Side-chain edits in a minibinder modelled against a Solanum F-box associated domain-containing protein

The starting design is a 63-residue minibinder whose fourth strand pairs, backbone to backbone, with a strand near the N-terminus of its target, an F-box associated domain-containing protein from Solanum. All structures and binding effects described here are predicted by computation, and none is measured.

Target sequence: MTEAFFKAAIYSLNSDSWKTLEDFKPGVSYCGSAKFVNRKVHWITKHRHCWGITSIDLVDEKWGKVELPSDIKEGGLKLGLLGSDLSVLCNNDERTHSDVWVMKEYGVKASWTKLYTITYPENYNLSPPLFTYNKGEILLAFKSTFAIYDPKNDSITYPEVPNVEVTSIYEYMDVELFIESLVCPDLPNED

Starting design: SLRIDITLRRGKDANGRTVLKADATVSDDDVPVEVLDVVVDEENGLIVILIRVDASARRRRRR

Backbone model:
């Protein structure tokens, strides 16, 4: 089986300079979008059928690992942040519900806590969605739709886009737009 | 050692929104490389680019 390795490059806006990490982990497959928490960048990764979280510590510039909750055995994972806490959404095999886990104490595997089980009335959950808190609810962004989970009533709704609560999805996207504006003022366009 | 050159640029995601993109090239054009993610640490003004390099799947001929 042919395997690849990962490299990470770090660009400093203040010094206009590049660094590269020399560490790499052959056979690690990257899955999903990164999350920044506790001064580290995190990704869901898979190595030889084992799921995990791989990290880069931006202070010491080293690769690291964060363990997943022990109950997670299958794929269908999405990394997220709930508030400032590292979180994982995990679909069950039948795609009928998602469990939402939060790491209440960063780096402590035993602190993983399953906060919610979101049950879907229809099979719209083909892949794990992006997720975030908004006003005591969880916004879920799928490829072509979004949903709102209300933990107080244990209910899910699928409002029509875009006139409702899309602002919280946009706040998530606004963070990325701010990053782009900060990074892109002096960079060449795609053209 | 393998040299990797990275260029940052503005791009569009699948929804047409402006995002930061990175392109990576290697000194050996036959080694496949892919930018997997671009992450910004706003607090420290850092951009982290995650790159997959597949040296074991080296292309046999220049395209």
């Amino acid at each position: 089986m042919t395997e690849a390795f990962f490299k990470a490059a770090i660009y400093s806006l203040n010094s206009d300079s590049w660094k590269t990490l020399e560490d790499f982990k052959p056979g690690v497959s990257y899955c999903g979008s990164a999350k920044f928490v506790n001064r580290k960048v995190h990704w869901i990764t898979k190595h030889r059928h084992c799921w995990g979280i791989t990290s880069i510590d931006l202070v010491d510039e080293k690769w690291g690992k964060v363990e997943l909750p022990s109950d997670i055995k299958e794929g269908g994972l999405k990394l997220g942040l709930l508030g400032s806490d590292l979180s994982v959404l995990c679909n069950n095999d039948e795609r009928t519900h998602s469990d939402v886990w939060v790491m209440k104490e960063y780096g402590v595997k035993a602190s993983w806590t399953k906060l919610y089980t979101i049950t879907y009335p229809e099979n719209y959950n083909l892949s794990p969605p992006l997720f975030t808190y908004n006003k005591g609810e969880i916004l879920l962004a799928f490829k072509s739709t979004f949903a709102i989970y209300d933990p107080k009533n244990d209910s899910i709704t699928y409002p029509e886009v875009p006139n409702v609560e899309v602002t919280s999805i946009y706040e998530y996207m606004d963070v990325e737009l701010f990053i782009e504006s900060l990074v892109c003022p002096d960079l060449p366009n795609e053209d | 050692s393998l040299r990797i050159d990275i260029t940052l640029r503005r791009g569009k995601d699948a929804n047409g929104r402006t995002v930061l993109k990175a392109d990576a090239t290697v000194s050996d054009d036959d080694v496949p490389v892919e930018v997997l993610d671009v992450v910004v640490d706003e607090e420290n003004g850092l951009i982290v680019i995650l790159i997959r390099v597949d040296a074991s799947a080296r292309r046999r001929r220049r395209r």

Binder G45, I47, I49, I51 and V53 form backbone hydrogen bonds with target L13, Y11, A9, K7 and F5, respectively. On one face of this shared sheet, the binder's first strand meets target Y11 and W18; on the other, its third and fourth strands cover target F36, V41, W43 and L58. Every edit is to the binder, and each mutant is built on and compared with the running best.

The first mutant combines I47V, I49V and A55P. On the pairing strand, I47 touches target Y11 and L13, and I49 touches target W18; A55, in the helix, grazes target F5. Predicted affinity is higher, and all three edits are carried forward. The valines keep the backbone bonds and aromatic contacts, while P55 rests against target T2 and F5. The proline ring may add useful packing, although no edit is tested alone.

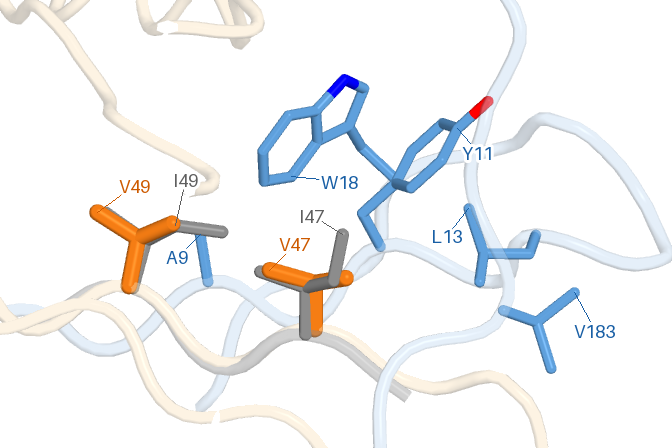
I47V and I49V near target A9, Y11, L13 and W18, with old side chains gray, new ones orange and target residues blue. Throughout, dashed lines are the polar contacts of just the one model drawn; some don't hold up in repeat predictions, and the text doesn't count them.

Next come R9Y, R17T and R52N. R9 brushes target L187 and P188, R17 has no steady contact, and R52 lies against target A4 and F6. The combination is computed to be unfavorable and is dropped. Y9 and T17 find no partner, and N52 retains only F6, perhaps because asparagine lacks arginine's reach.

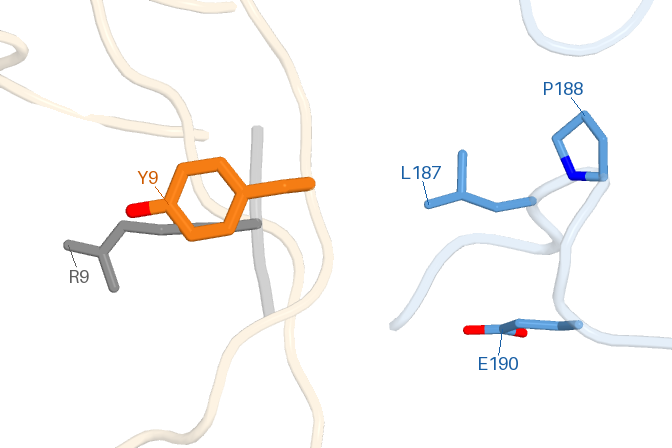
R9Y near target L187, P188 and E190.

K12R, D41S and I51N are made together. K12 barely reaches target E190; D41 contacts target F36 and L58 and forms a salt bridge with target R39; I51 pairs with target K7. Predicted affinity is much lower, and the running best stands. No reliable binding arrangement emerges, so new contacts cannot be read. Losing the salt bridge or making the pairing strand more polar could each contribute.

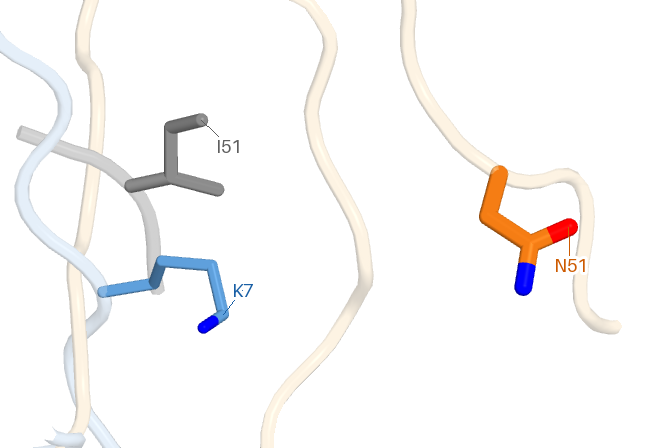
I51N near target K7, with the mutant laid onto the earlier design's pose.

The single edit V48L lengthens a pairing-strand side chain that touches target L58. It is computed to be favorable and joins the running best. L48 now reaches target W43 as well, and the binder shifts so that its N44 and L46 meet target V59. Leucine probably fills this hydrophobic patch more fully than valine.

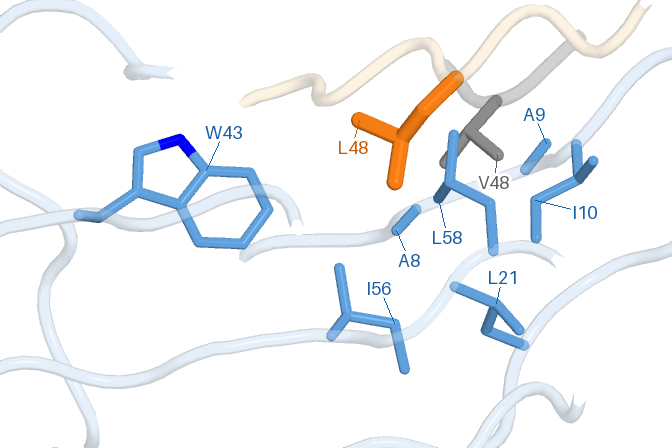
V48L among target A8, I10, W43, I56 and L58.

Another mutant carries L2A, D13E and V53I. Both L2 and V53 lie against target F5, whereas D13 has no lasting contact. With lower predicted affinity, it is set aside. I53 preserves valine's interactions and E13 gains none, but A2 loses F5, making reduced cover of that ring a plausible cause.

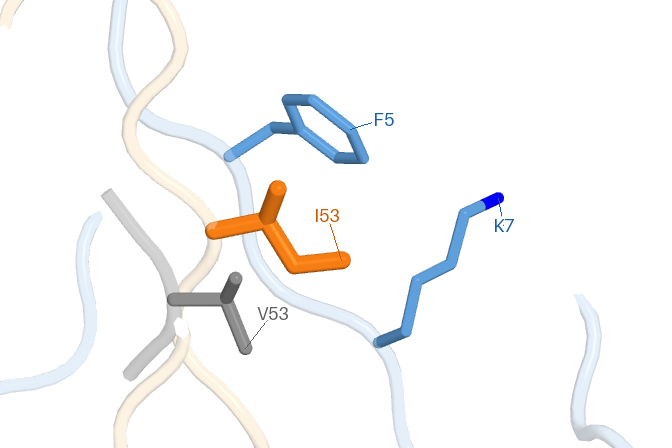
V53I beside target F5 and K7.

R10H, L46F and I51D follow. R10 has no steady partner, L46 nestles among target I10, S12, L58 and V59, and I51 both pairs with and leans on target K7. The set is computed to be strongly unfavorable and is not kept. The binder's placement becomes uncertain. Phenylalanine may crowd the site, or aspartate, a poor strand former, may disrupt the pairing.

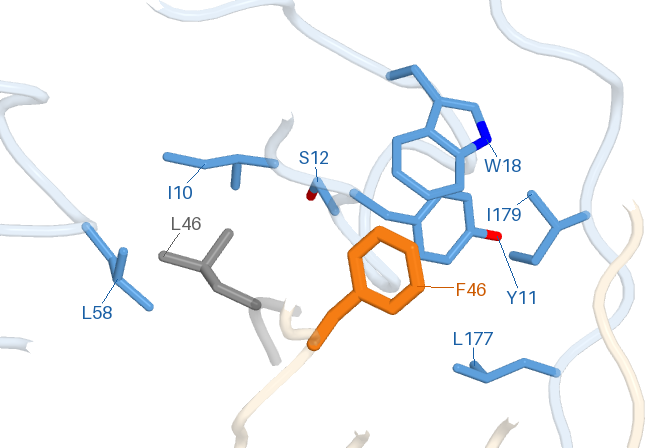
L46F near target I10, S12 and L58, with the mutant laid onto the earlier design's pose.

D41A shortens a third-strand residue that now rests on target F36. Predicted affinity is far lower, so aspartate stays. A41 only skims target V41, and along the same strand binder L36 loses target F6 and binder D37 loses target A34. Aspartate seems to help seat this strand. Its charge may also suit nearby target R39, although the running best shows no steady salt bridge from this position.

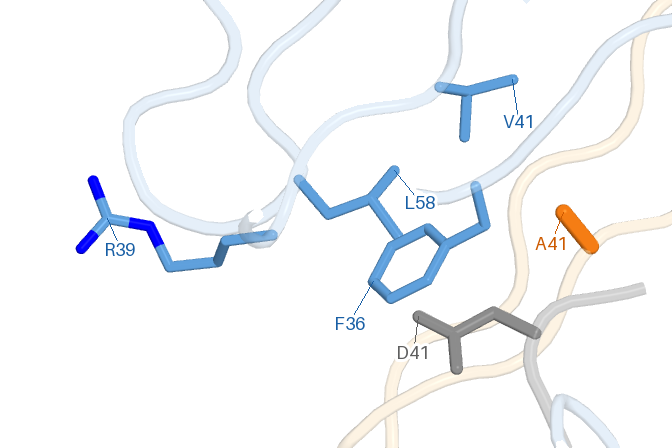
D41A near target F36, R39, V41 and L58.

S1P alters the binder's N-terminus, which makes no steady target contact. Predicted affinity is essentially unchanged, and serine is retained. Proline likewise finds no partner, consistent with a position outside the interface.

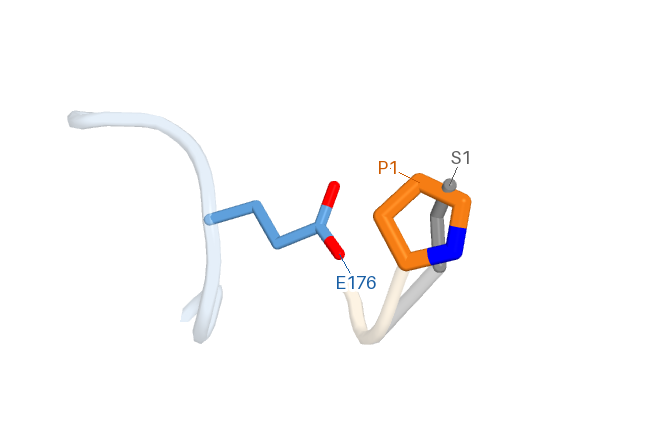
S1P near target E176, with the old binder laid onto the new pose.

The next mutant contains E43Y, N44D and R58H. In the loop before the pairing strand, E43 forms a salt bridge with target R39 and N44 touches target V59; R58, in the helix, has no partner. The computed effect is neutral, and the edits are not adopted. Y43 lies against R39, D44 takes over the salt bridge while keeping V59, and H58 remains free. Moving the charge by one residue may simply exchange equivalent interactions.

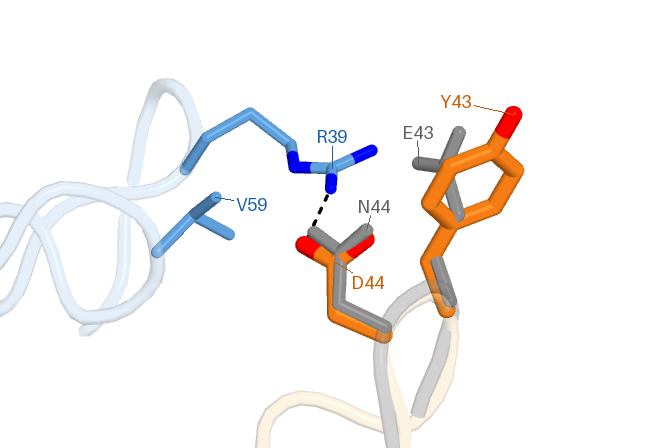
E43Y and N44D near target R39 and V59, with the old binder laid onto the new pose.

L48I, L50M and I51L all fall on the pairing strand. L48 contacts target W43 and L58, L50 contacts target A8, Y30 and W43, and I51 contacts target K7. Predicted affinity hardly moves, leaving the running best in place. I48 trades W43 for target A8, I10 and V41, M50 keeps leucine's partners, and L51 keeps the backbone bond. This stretch appears to tolerate hydrophobic residues of similar size.

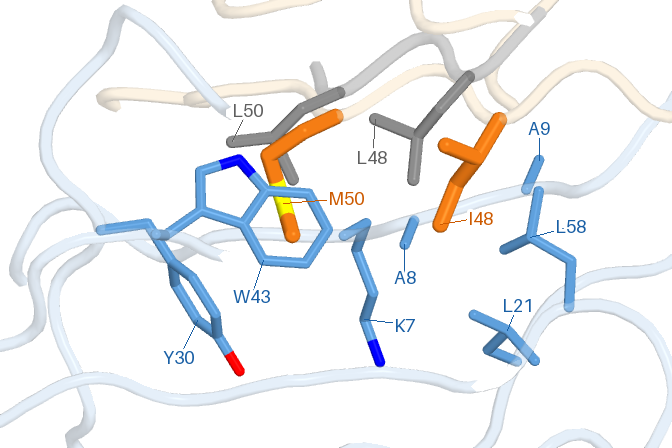
L48I and L50M near target A8, Y30, W43 and L58.

R17E, V47I and D54S are then combined. R17 has no steady contact, V47 pairs with and touches target Y11, and D54, just past the pairing strand, lies on target A4. This mutant is computed to be unfavorable and is discarded. I47 adds target I179, E17 stays free, and S54 scarcely reaches A4. The weakened A4 contact may matter, but so may the charge reversal at binder position 17.

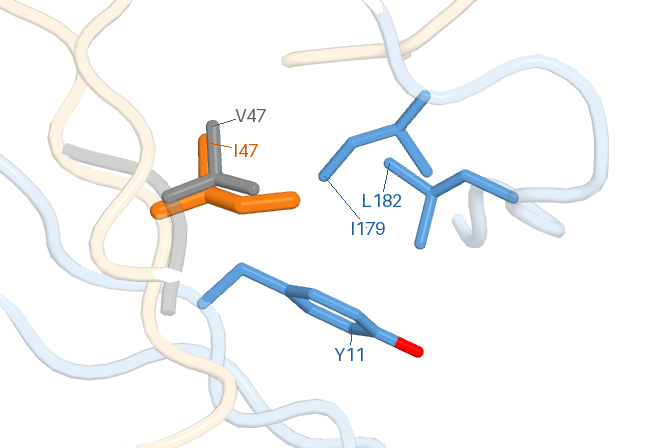
V47I near target Y11, I179 and L182, with the old binder laid onto the new pose.

L2K, D41N and L48M replace residues that touch, respectively, target F5, target F36, and target W43 and L58. Predicted affinity is lower, and none is carried forward. N41 keeps F36 and M48 adds target A8 and V41, but K2 loses F5 and binder V47 loses its packing against target Y11. Less aromatic cover or the missing charge at binder position 41 could outweigh methionine's added reach.

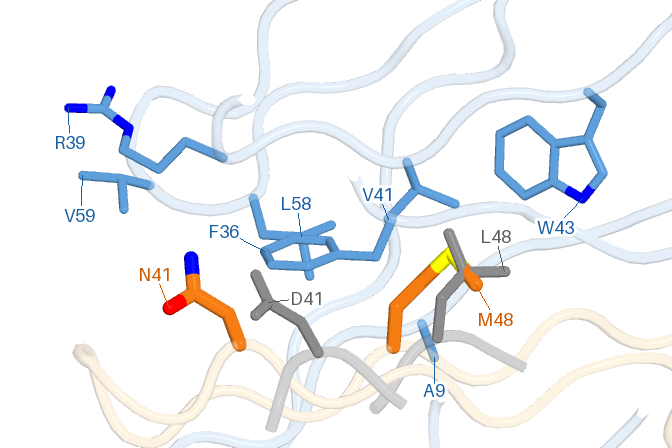
L48M and D41N near target F36, R39, V41, W43 and L58.

A further mutant has V19A, D37S and V53F. V19, on the second strand, has no steady partner; D37 hydrogen-bonds to target W43 and the backbone of target A34; V53 sits on target F5. The combination is computed to be favorable and becomes the running best. A19 stays free, S37 gives up A34 but both bonds to and packs against W43, and F53 spans target F5 and K7. A small polar residue beside the tryptophan and a broad ring over F5 may both help, though their contributions are not separated.

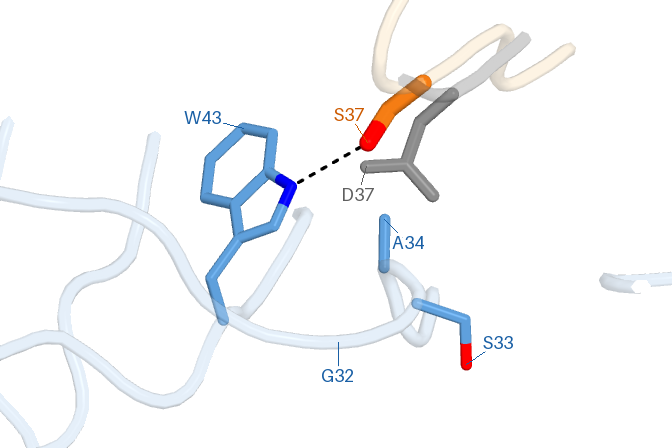
D37S near target G32, S33, A34 and W43.

K21R, R52K and D54S are introduced next. K21 lacks a steady contact, R52 lies on target A4 and F6, and D54 now only grazes target A4. Lower affinity is predicted, so the running best holds. R21 stays free, K52 keeps both partners, and S54 brushes target E3 and A4. These small differences do not explain the result.

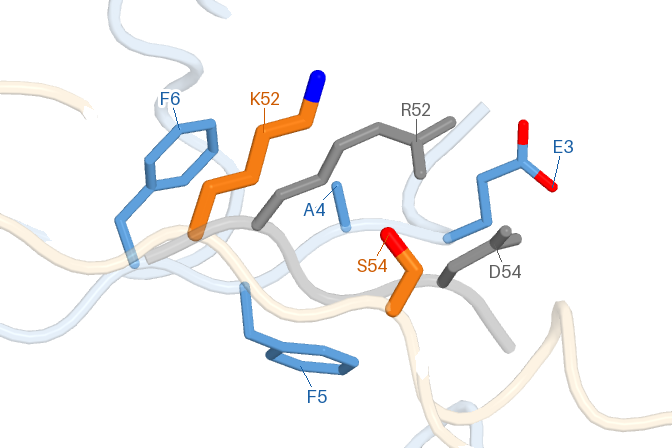
R52K and D54S near target E3, A4, F5 and F6, with the old binder laid onto the new pose.

K21R and D54S recur with D29P, in a loop. Of the original residues, only D54 reaches the target, lightly at A4. This set is also computed to be unfavorable and is dropped. R21 and P29 make no steady contact, S54 again brushes target E3 and A4, and binder S37 loses its packing on target W43. Every mutant containing D54S has lower predicted affinity, which casts suspicion on that edit without isolating it.

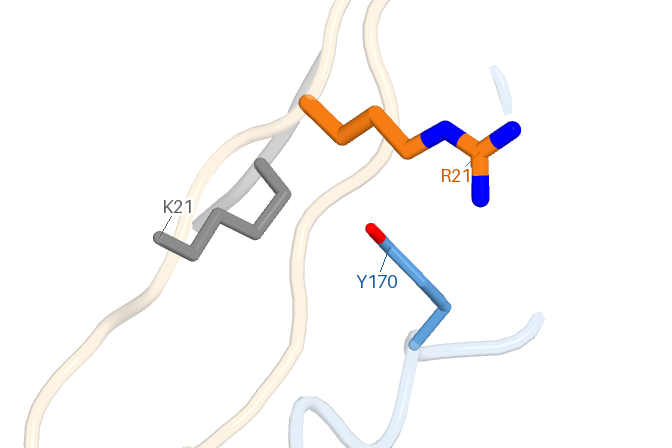
K21R near target Y170, with the old binder laid onto the new pose.

L20A trims a second-strand residue that just touches target L13. Predicted affinity stays about level, and leucine is kept. A20 has no steady contact. Binder L8 takes over from I4 and I6 at target Y11 and W18, as in the two preceding mutants, so that rearrangement alone probably costs little.

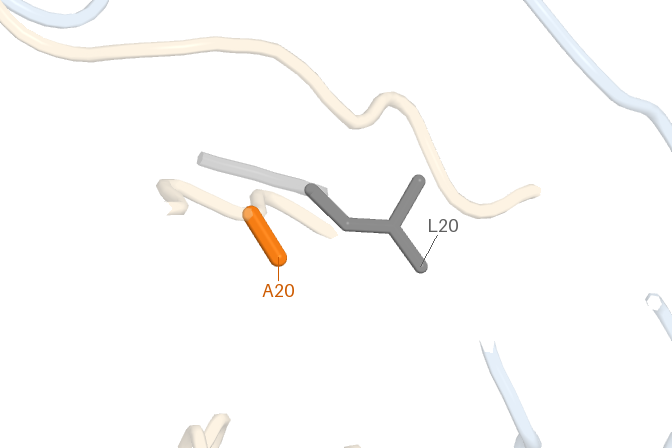
L20A, with the old binder laid onto the new pose and no target residue close enough to draw.

The overall best design carries V19A, D37S, I47V, V48L, I49V, V53F and A55P. Its interface is modelled with confidence, and its predicted affinity is much higher than that of the starting design.

Final design: SLRIDITLRRGKDANGRTALKADATVSDDDVPVEVLSVVVDEENGLVLVLIRFDPSARRRRRR

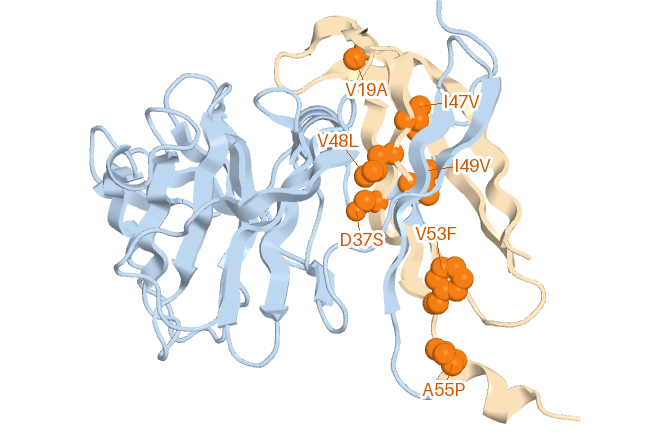
The final complex, with the target pale blue, the binder pale orange and side chains that differ from the start as orange spheres.

For this target, the predictions favor an intact hydrophobic strand paired with target residues 5 to 13. Leucine-sized side chains at binder positions 46, 48 and 50 cover the patch formed by target I10, Y30, W43, L58 and V59, with leucine preferred to valine at 48. Valines at binder 47 and 49 suffice against target Y11 and W18. Aspartate at binder 41, beside target F36, is the clearest individual preference. Supported only in combination are binder S37 at target W43, F53 and P55 over target F5, and retention of the long R52 across target A4 and F6.

The predictions argue against alanine at binder 41 and, less directly, against other neutral residues there, asparagine or aspartate at 51, phenylalanine at 46, serine at 54, and alanine or lysine at 2.